Sequence changes in a minibinder against a plant C2 domain-containing protein

The target was a C2 domain-containing protein from Mesangiospermae.

Target sequence: MECLLGLLKVKVVRGVNLAICDPLTHSSDPYVVLRLGQQKVKSSIKYHTINPEWNEELTLSITNMMHPVKIELFDHDTFTKDDSMGDAEFCILDFVEIAKRDLSDVPDGTVMKTIHPEKANCFATESHITWKDGKISQDIVLKLRNTETGELVLHLHWVNIPGVAR

Starting minibinder sequence: QELSEEEEKKRIKILKELVKEMAKQYGDDDDEIVRLMLKGKVKNVKELLRLFMLYIKKIIKKGDDDDDQ

A model of the two together, with the target as the first chain:
């Protein structure tokens, strides 16, 4: 709550085979909402697609690494309430702990940890936390909940704030 | 706790770029704290970091006001 640990850059890459919310056109107008504690950020809307490609980088300020990143997808409707297209979440504890290590002696390209799909998490595939090009990053594919279909592809990287002690 | 002049300039540049990105994300280009950090006469990284932390606190509370139904 008090101390800023750093910045989490969440690139919302793309959605895969999302729910159809407009049966006449067999498409949707999806956008993504990220929440972390009280923080809320949104992607742009991609129109007429169930395979949107956003490639939009959103920044979250990290003060409590015990809070998960919560994600909701919505279908935008101009004249009615936006419908949910599913949701997911992921924990950031491992990512942040690794990102705050002294990595000066770690070889470039090292996989620091592998997160496996489990019943308790939303991961659709194995996800690697990797040290490369002076950055800790992670590619994530999430299986959406509360929907029959859909996955969300994300890319994380960590940004240290200059002058803040690790 | 003294930094070289070059190292301090480097950190100021990085912080200003972070502020620009976040201001764009939240639509805060005209925010007073953002303007002080980017266009003000901030002399050192310590003062810039203090303003940055104030801005971060503001952003966290701003997200709270967009609450849902």

All structures and outcomes here were computed rather than measured, with the effect of each change judged from a prediction of the interface.

The first design made the changes R11Y+M37I. Arg11, in the binder's first helix, lay against the target's Pro162, while Met37, in the second helix, had no regular partner on the target. The design was predicted to bind more weakly than the starting sequence, which remained the best design so far. The binder could no longer be placed reliably, leaving no contacts to show which change was responsible.

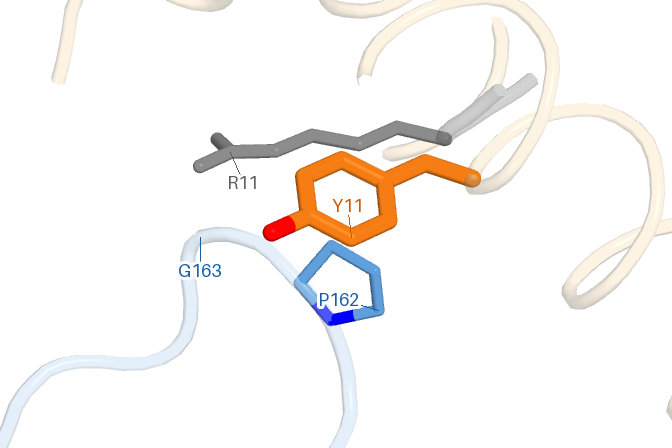
R11Y beside the target's Pro162 and Gly163, with the old side chain in gray, the new one in orange and target residues in blue. These views use one predicted model apiece and draw its polar contacts as dashes; only those that persist from model to model count as bonds in the text.

L18E+M22S altered the binder's first helix, where Leu18 rested on the target's Leu7 and Val159, and Met22 grazed its Leu7, Thr59 and Ser61. Predicted binding was far weaker, and no trustworthy arrangement of the complex emerged. Making both side chains polar at once may have stripped too much hydrophobic surface from this face of the helix.

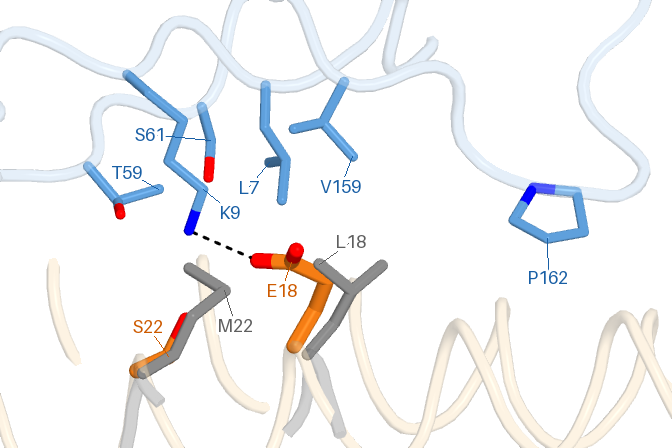
L18E+M22S among the target's Leu7, Lys9, Thr59, Ser61, Val159 and Pro162.

In L49F+D68F, phenylalanine replaced both Leu49, a third-helix residue lying against the target's Gly163 and Val164, and Asp68, a tail residue that brushed the target's Arg35. Predicted binding stayed about the same, and the pair was not kept. Phe49 met the same partners as leucine had, Phe68 found no lasting partner, and the binder's Leu15 left the target's Pro162. The rings apparently added little useful contact.

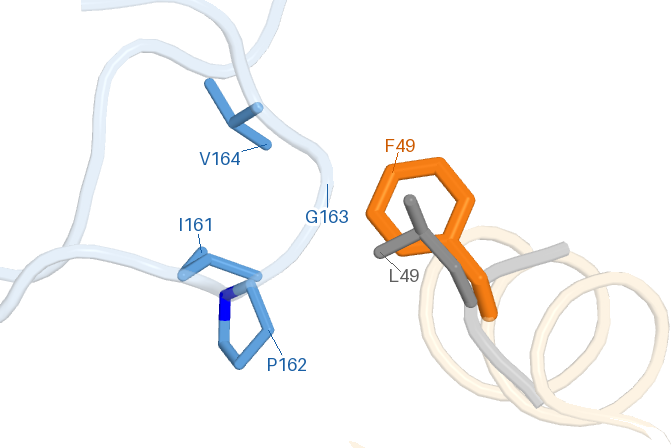
L49F near the target's Ile161, Pro162, Gly163 and Val164.

R11L put a branched hydrocarbon in place of the binder arginine that lay on the target's Pro162. This design was expected to bind more weakly than the start. Its position on the target was uncertain, so the cause could not be traced, but greater hydrophobicity beside the proline was evidently no help here.

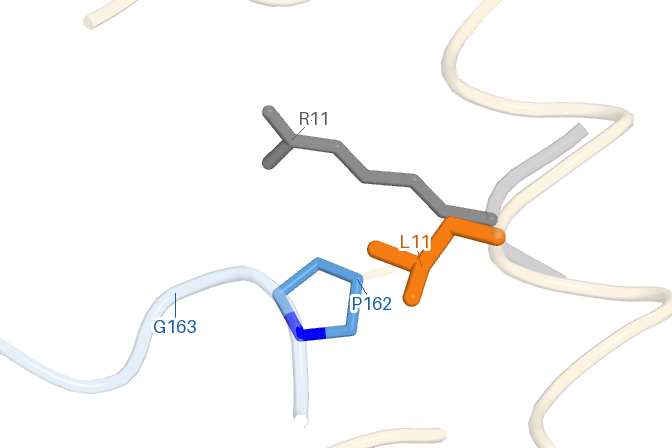
R11L next to the target's Pro162 and Gly163.

R11F+I56F placed aromatic rings at the binder's Arg11, next to the target's Pro162, and at Ile56, which rested on the target's Ser61 from the third helix. The prediction was for much weaker binding, again without a dependable structure. A ring at position 56 might have crowded the interface, though its effect could not be separated from that of Phe11.

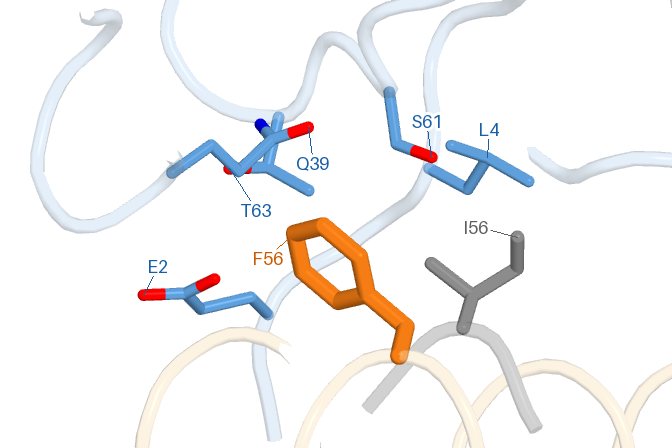
I56F among the target's Glu2, Leu4, Gln39, Ser61 and Thr63.

The next design carried L18E alone, replacing the binder leucine that touched the target's Leu7 and Val159. It was predicted to bind more tightly and became the best design so far. Glu18 still lay against Leu7 and also formed a salt bridge with the target's Lys9. The binder's Gln25 and Tyr26 gained hydrogen bonds to the target backbone at Glu57 and Thr59, respectively, and its Leu15 moved from Pro162 to Ile161. Glutamate probably suited the site because its methylene groups could cover the leucine while its carboxylate reached the lysine. The earlier loss with L18E+M22S therefore pointed to the replacement of Met22, at least alongside Glu18.

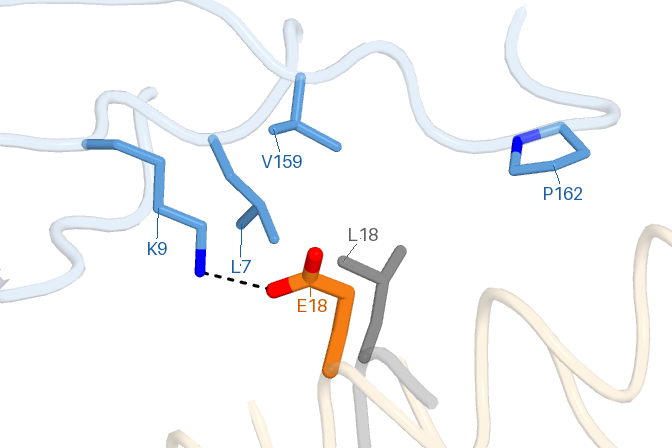
L18E with the target's Leu7, Lys9, Val159 and Pro162.

With Glu18 in place, G63Y changed a glycine in the loop after the binder's third helix, whose backbone was hydrogen-bonded to that of the target's Gln38. The design was predicted to bind far more weakly, and the model did not settle on a placement. The loop may have had no room for so large a side chain.

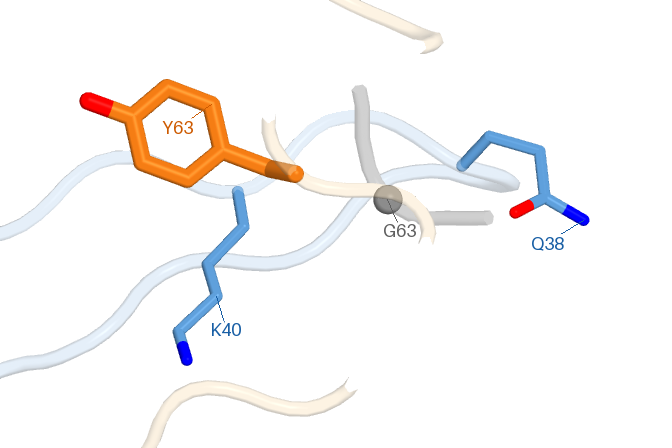
G63Y near the target's Gln38 and Lys40.

F52M exchanged a ring in the binder's third helix for a flexible chain. Phe52 had nestled against the target's Leu4, Leu7 and Ile161. Predicted binding fell sharply, and the complex lost its well-defined arrangement. Methionine is also hydrophobic, so this patch probably needed the breadth and rigidity of the ring as well as its nonpolar character.

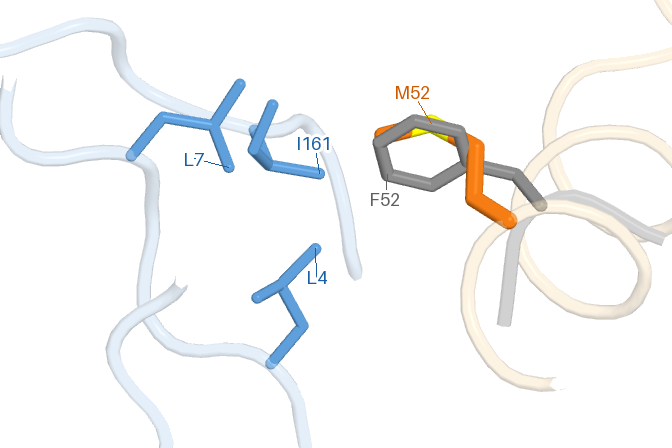
F52M facing the target's Leu4, Leu7 and Ile161.

E18F replaced the binder glutamate that touched the target's Leu7 and paired with its Lys9. Much weaker binding was predicted. Phe18 lay against the target's Leu7, Val159 and Ile161, but the salt bridge was gone. The binder's Leu15 and Met22 also came away from Ile161 and Thr59, and its Gln25, now resting on Thr59, lost the hydrogen bond to Glu57. Extra hydrophobic contact seemingly could not make up for the missing charge and the disturbance along the helix.

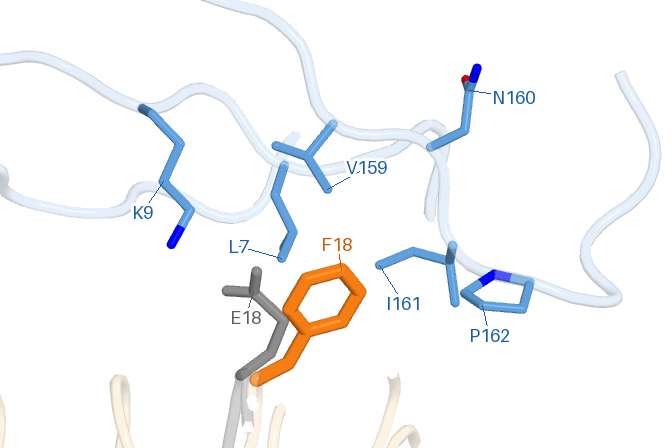
E18F among the target's Leu7, Lys9, Val159, Asn160, Ile161 and Pro162.

G63P+D68H changed the binder's tail, where Gly63 shared a backbone hydrogen bond with the target's Gln38 and Asp68 now only skimmed the target's Lys40. The pair was predicted to bind more tightly and joined Glu18 in the best design so far. Neither new residue held a consistent contact, so the interface did not explain the gain. Proline may have restricted the loop in a useful way that tyrosine could not, or removing an aspartate from the very acidic tail may have helped. The Gly63 hydrogen bond, at least, appeared dispensable.

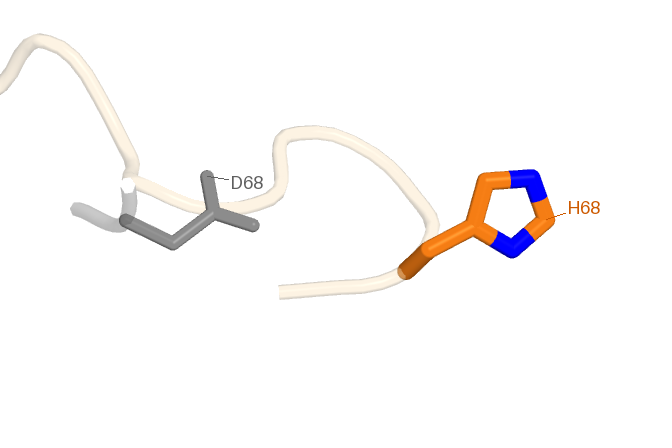
D68H with the old binder laid onto the new pose, where no target residue is close enough to be drawn.

E18H+K61N replaced the binder's Glu18, partner of the target's Leu7 and Lys9, and its Lys61, which made glancing contact with the target's Met1 from the third helix. This design was expected to bind far more weakly than the best design so far. His18 touched Leu7 and Val159 and accepted a hydrogen bond from Lys9, while Asn61 just reached the target's Gln38. The binder's Ile60 gained contact with Gln39 and its Ile56 lost Leu4. A largely neutral histidine was probably a poor substitute for a carboxylate, although Asn61 could have contributed.

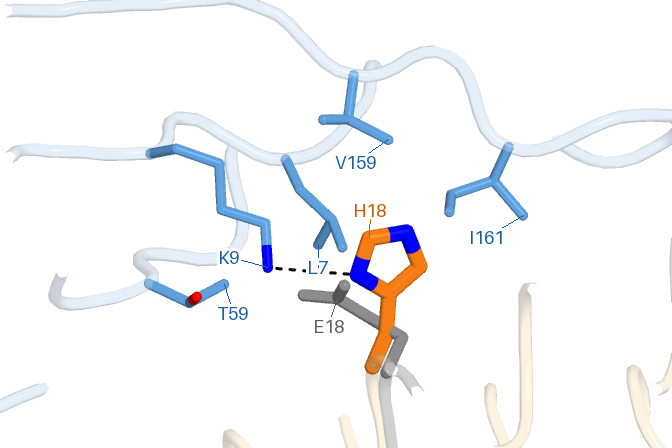
E18H with the target's Leu7, Lys9, Thr59, Val159 and Ile161.

Next came V45Y+K62R. Val45, in the binder's third helix, had no persistent contact with the target, and Lys62, in the following loop, lightly touched the target's Gln38. Tighter binding was predicted, and both changes were carried forward. Tyr45 lay against the target's Pro162 and hydrogen-bonded to its backbone, Arg62 remained marginal at Gln38, and the binder's Ile60 picked up Gln39. Tyrosine was the likelier contributor, since aromatic rings stack well on proline and its hydroxyl can reach an exposed carbonyl, but neither change was tried alone.

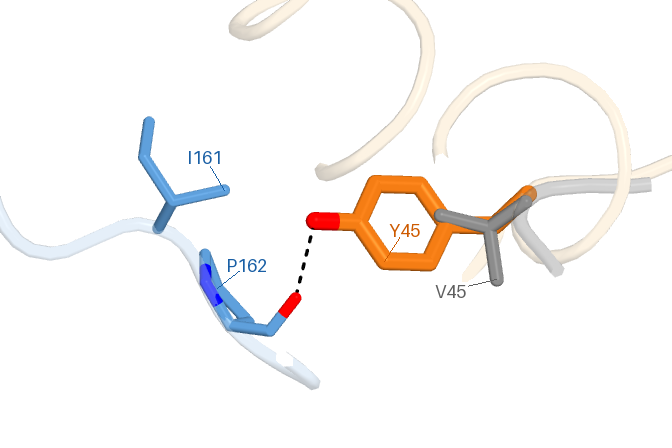
V45Y beside the target's Ile161 and Pro162.

K57W+I59R altered the binder's third helix, where Lys57 lay along the target's Met1 and Ile59 grazed its Gln39. The design was predicted to bind more weakly and was set aside. Neither new side chain engaged the target consistently. The binder's Gln25 shifted from Leu58 to Val41 and Thr59, its Pro63 met Gln38, and hydrogen bonds from its Gln25 to Glu57 and Tyr26 to Gln39 disappeared. These distant effects suggested that the binder had shifted slightly as a whole.

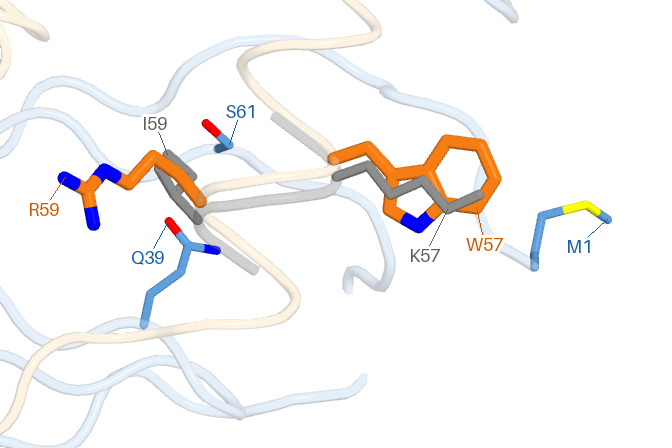
K57W+I59R near the target's Met1, Gln39 and Ser61.

I56V+K61N shortened the binder's Ile56, which touched the target's Leu4 and Ser61, and replaced Lys61, by then without a regular partner. Predicted binding was essentially unchanged, so the best design so far stood. Val56 kept both contacts, Asn61 brushed the target's Gln38, and the binder's Gln25 gained Val41. A smaller branched residue thus seemed adequate at position 56. The tolerance of Asn61 here also made His18 the likelier cause of the loss with E18H+K61N.

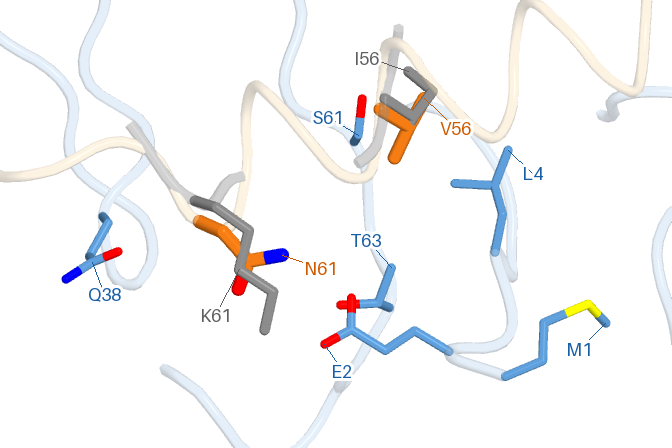
I56V+K61N among the target's Met1, Glu2, Leu4, Gln38, Ser61 and Thr63.

K57S+I60V trimmed the binder's Lys57 and Ile60, which rested on the target's Met1 and Gln39, respectively. The model predicted weaker binding, and the changes were dropped. Val60 still met Gln39, but Ser57 scarcely reached Met1. The binder's Gln25 moved against Val41 and Thr59, and the hydrogen bonds from its Gln25 and Tyr26 to the backbone of Glu57 and Thr59 were lost. As with Trp57, weakened contact with Met1 may have unsettled the fit.

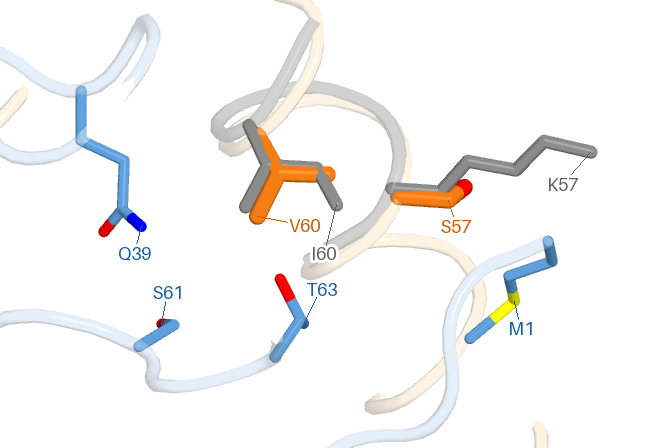
K57S+I60V near the target's Met1, Gln39, Ser61 and Thr63.

R11Y+I60V changed the binder residues lying on the target's Pro162 and Gln39. It was predicted to bind about as tightly as the best design so far and was not adopted. Both new residues kept those partners, although the binder's Phe52 lost Ile161. The tolerance of Val60 suggested that Ser57 had caused the preceding loss. Tyr11 had earlier accompanied a loss, so either M37I was responsible then or the improved interface could now accommodate the ring.

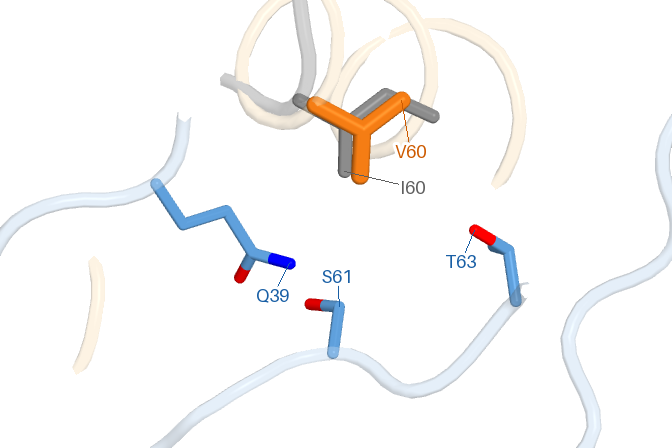
I60V with the target's Gln39, Ser61 and Thr63.

The best design overall carried L18E+V45Y+K62R+G63P+D68H and was predicted to bind far more tightly than the start, with a confidently modelled interface.

Final sequence: QELSEEEEKKRIKILKEEVKEMAKQYGDDDDEIVRLMLKGKVKNYKELLRLFMLYIKKIIKRPDDDDHQ

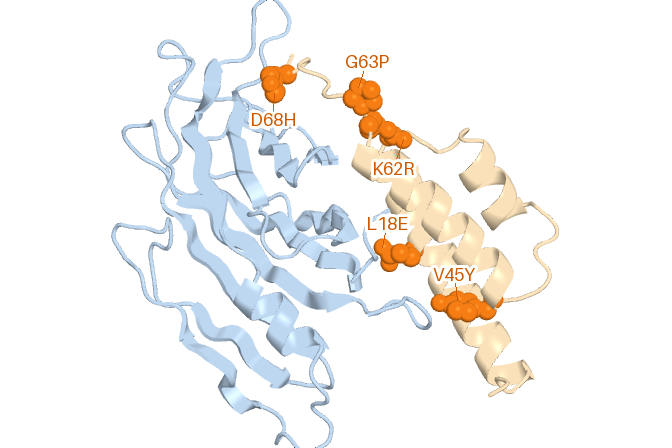
The final complex, with the target in pale blue, the binder in pale orange and side chains that differ from the start as orange spheres.

The predictions favored a hydrophobic center with well-matched polar groups around it. The binder's Phe52 covered the target's Leu4, Leu7 and Ile161, flanked by Leu49, Met53 and a branched aliphatic residue at position 56. At binder position 18, glutamate was preferred to leucine, phenylalanine and probably histidine, apparently because it both touched Leu7 and paired with Lys9. Further along that helix, Met22 rested on the target's Thr59, and Gln25 and Tyr26 hydrogen-bonded to the strand backbone at Glu57 and Thr59.

At the edges, the favored design placed Tyr45 and Arg11 on the target's Pro162, the long chain of Lys57 on Met1, and Ile60 on Gln39, where valine also seemed acceptable. Its tail contained Pro63, with Asp64 paired to the target's Arg35 and His68 now against Phe74, though the reason for the tail's benefit stayed uncertain. The predictions argued against methionine at binder position 52, tyrosine at 63, leucine at 11 and loss of the carboxylate at 18. Less certainly, because other changes came with them, they also disfavored serine at 22, phenylalanine at 56 and replacement of Lys57.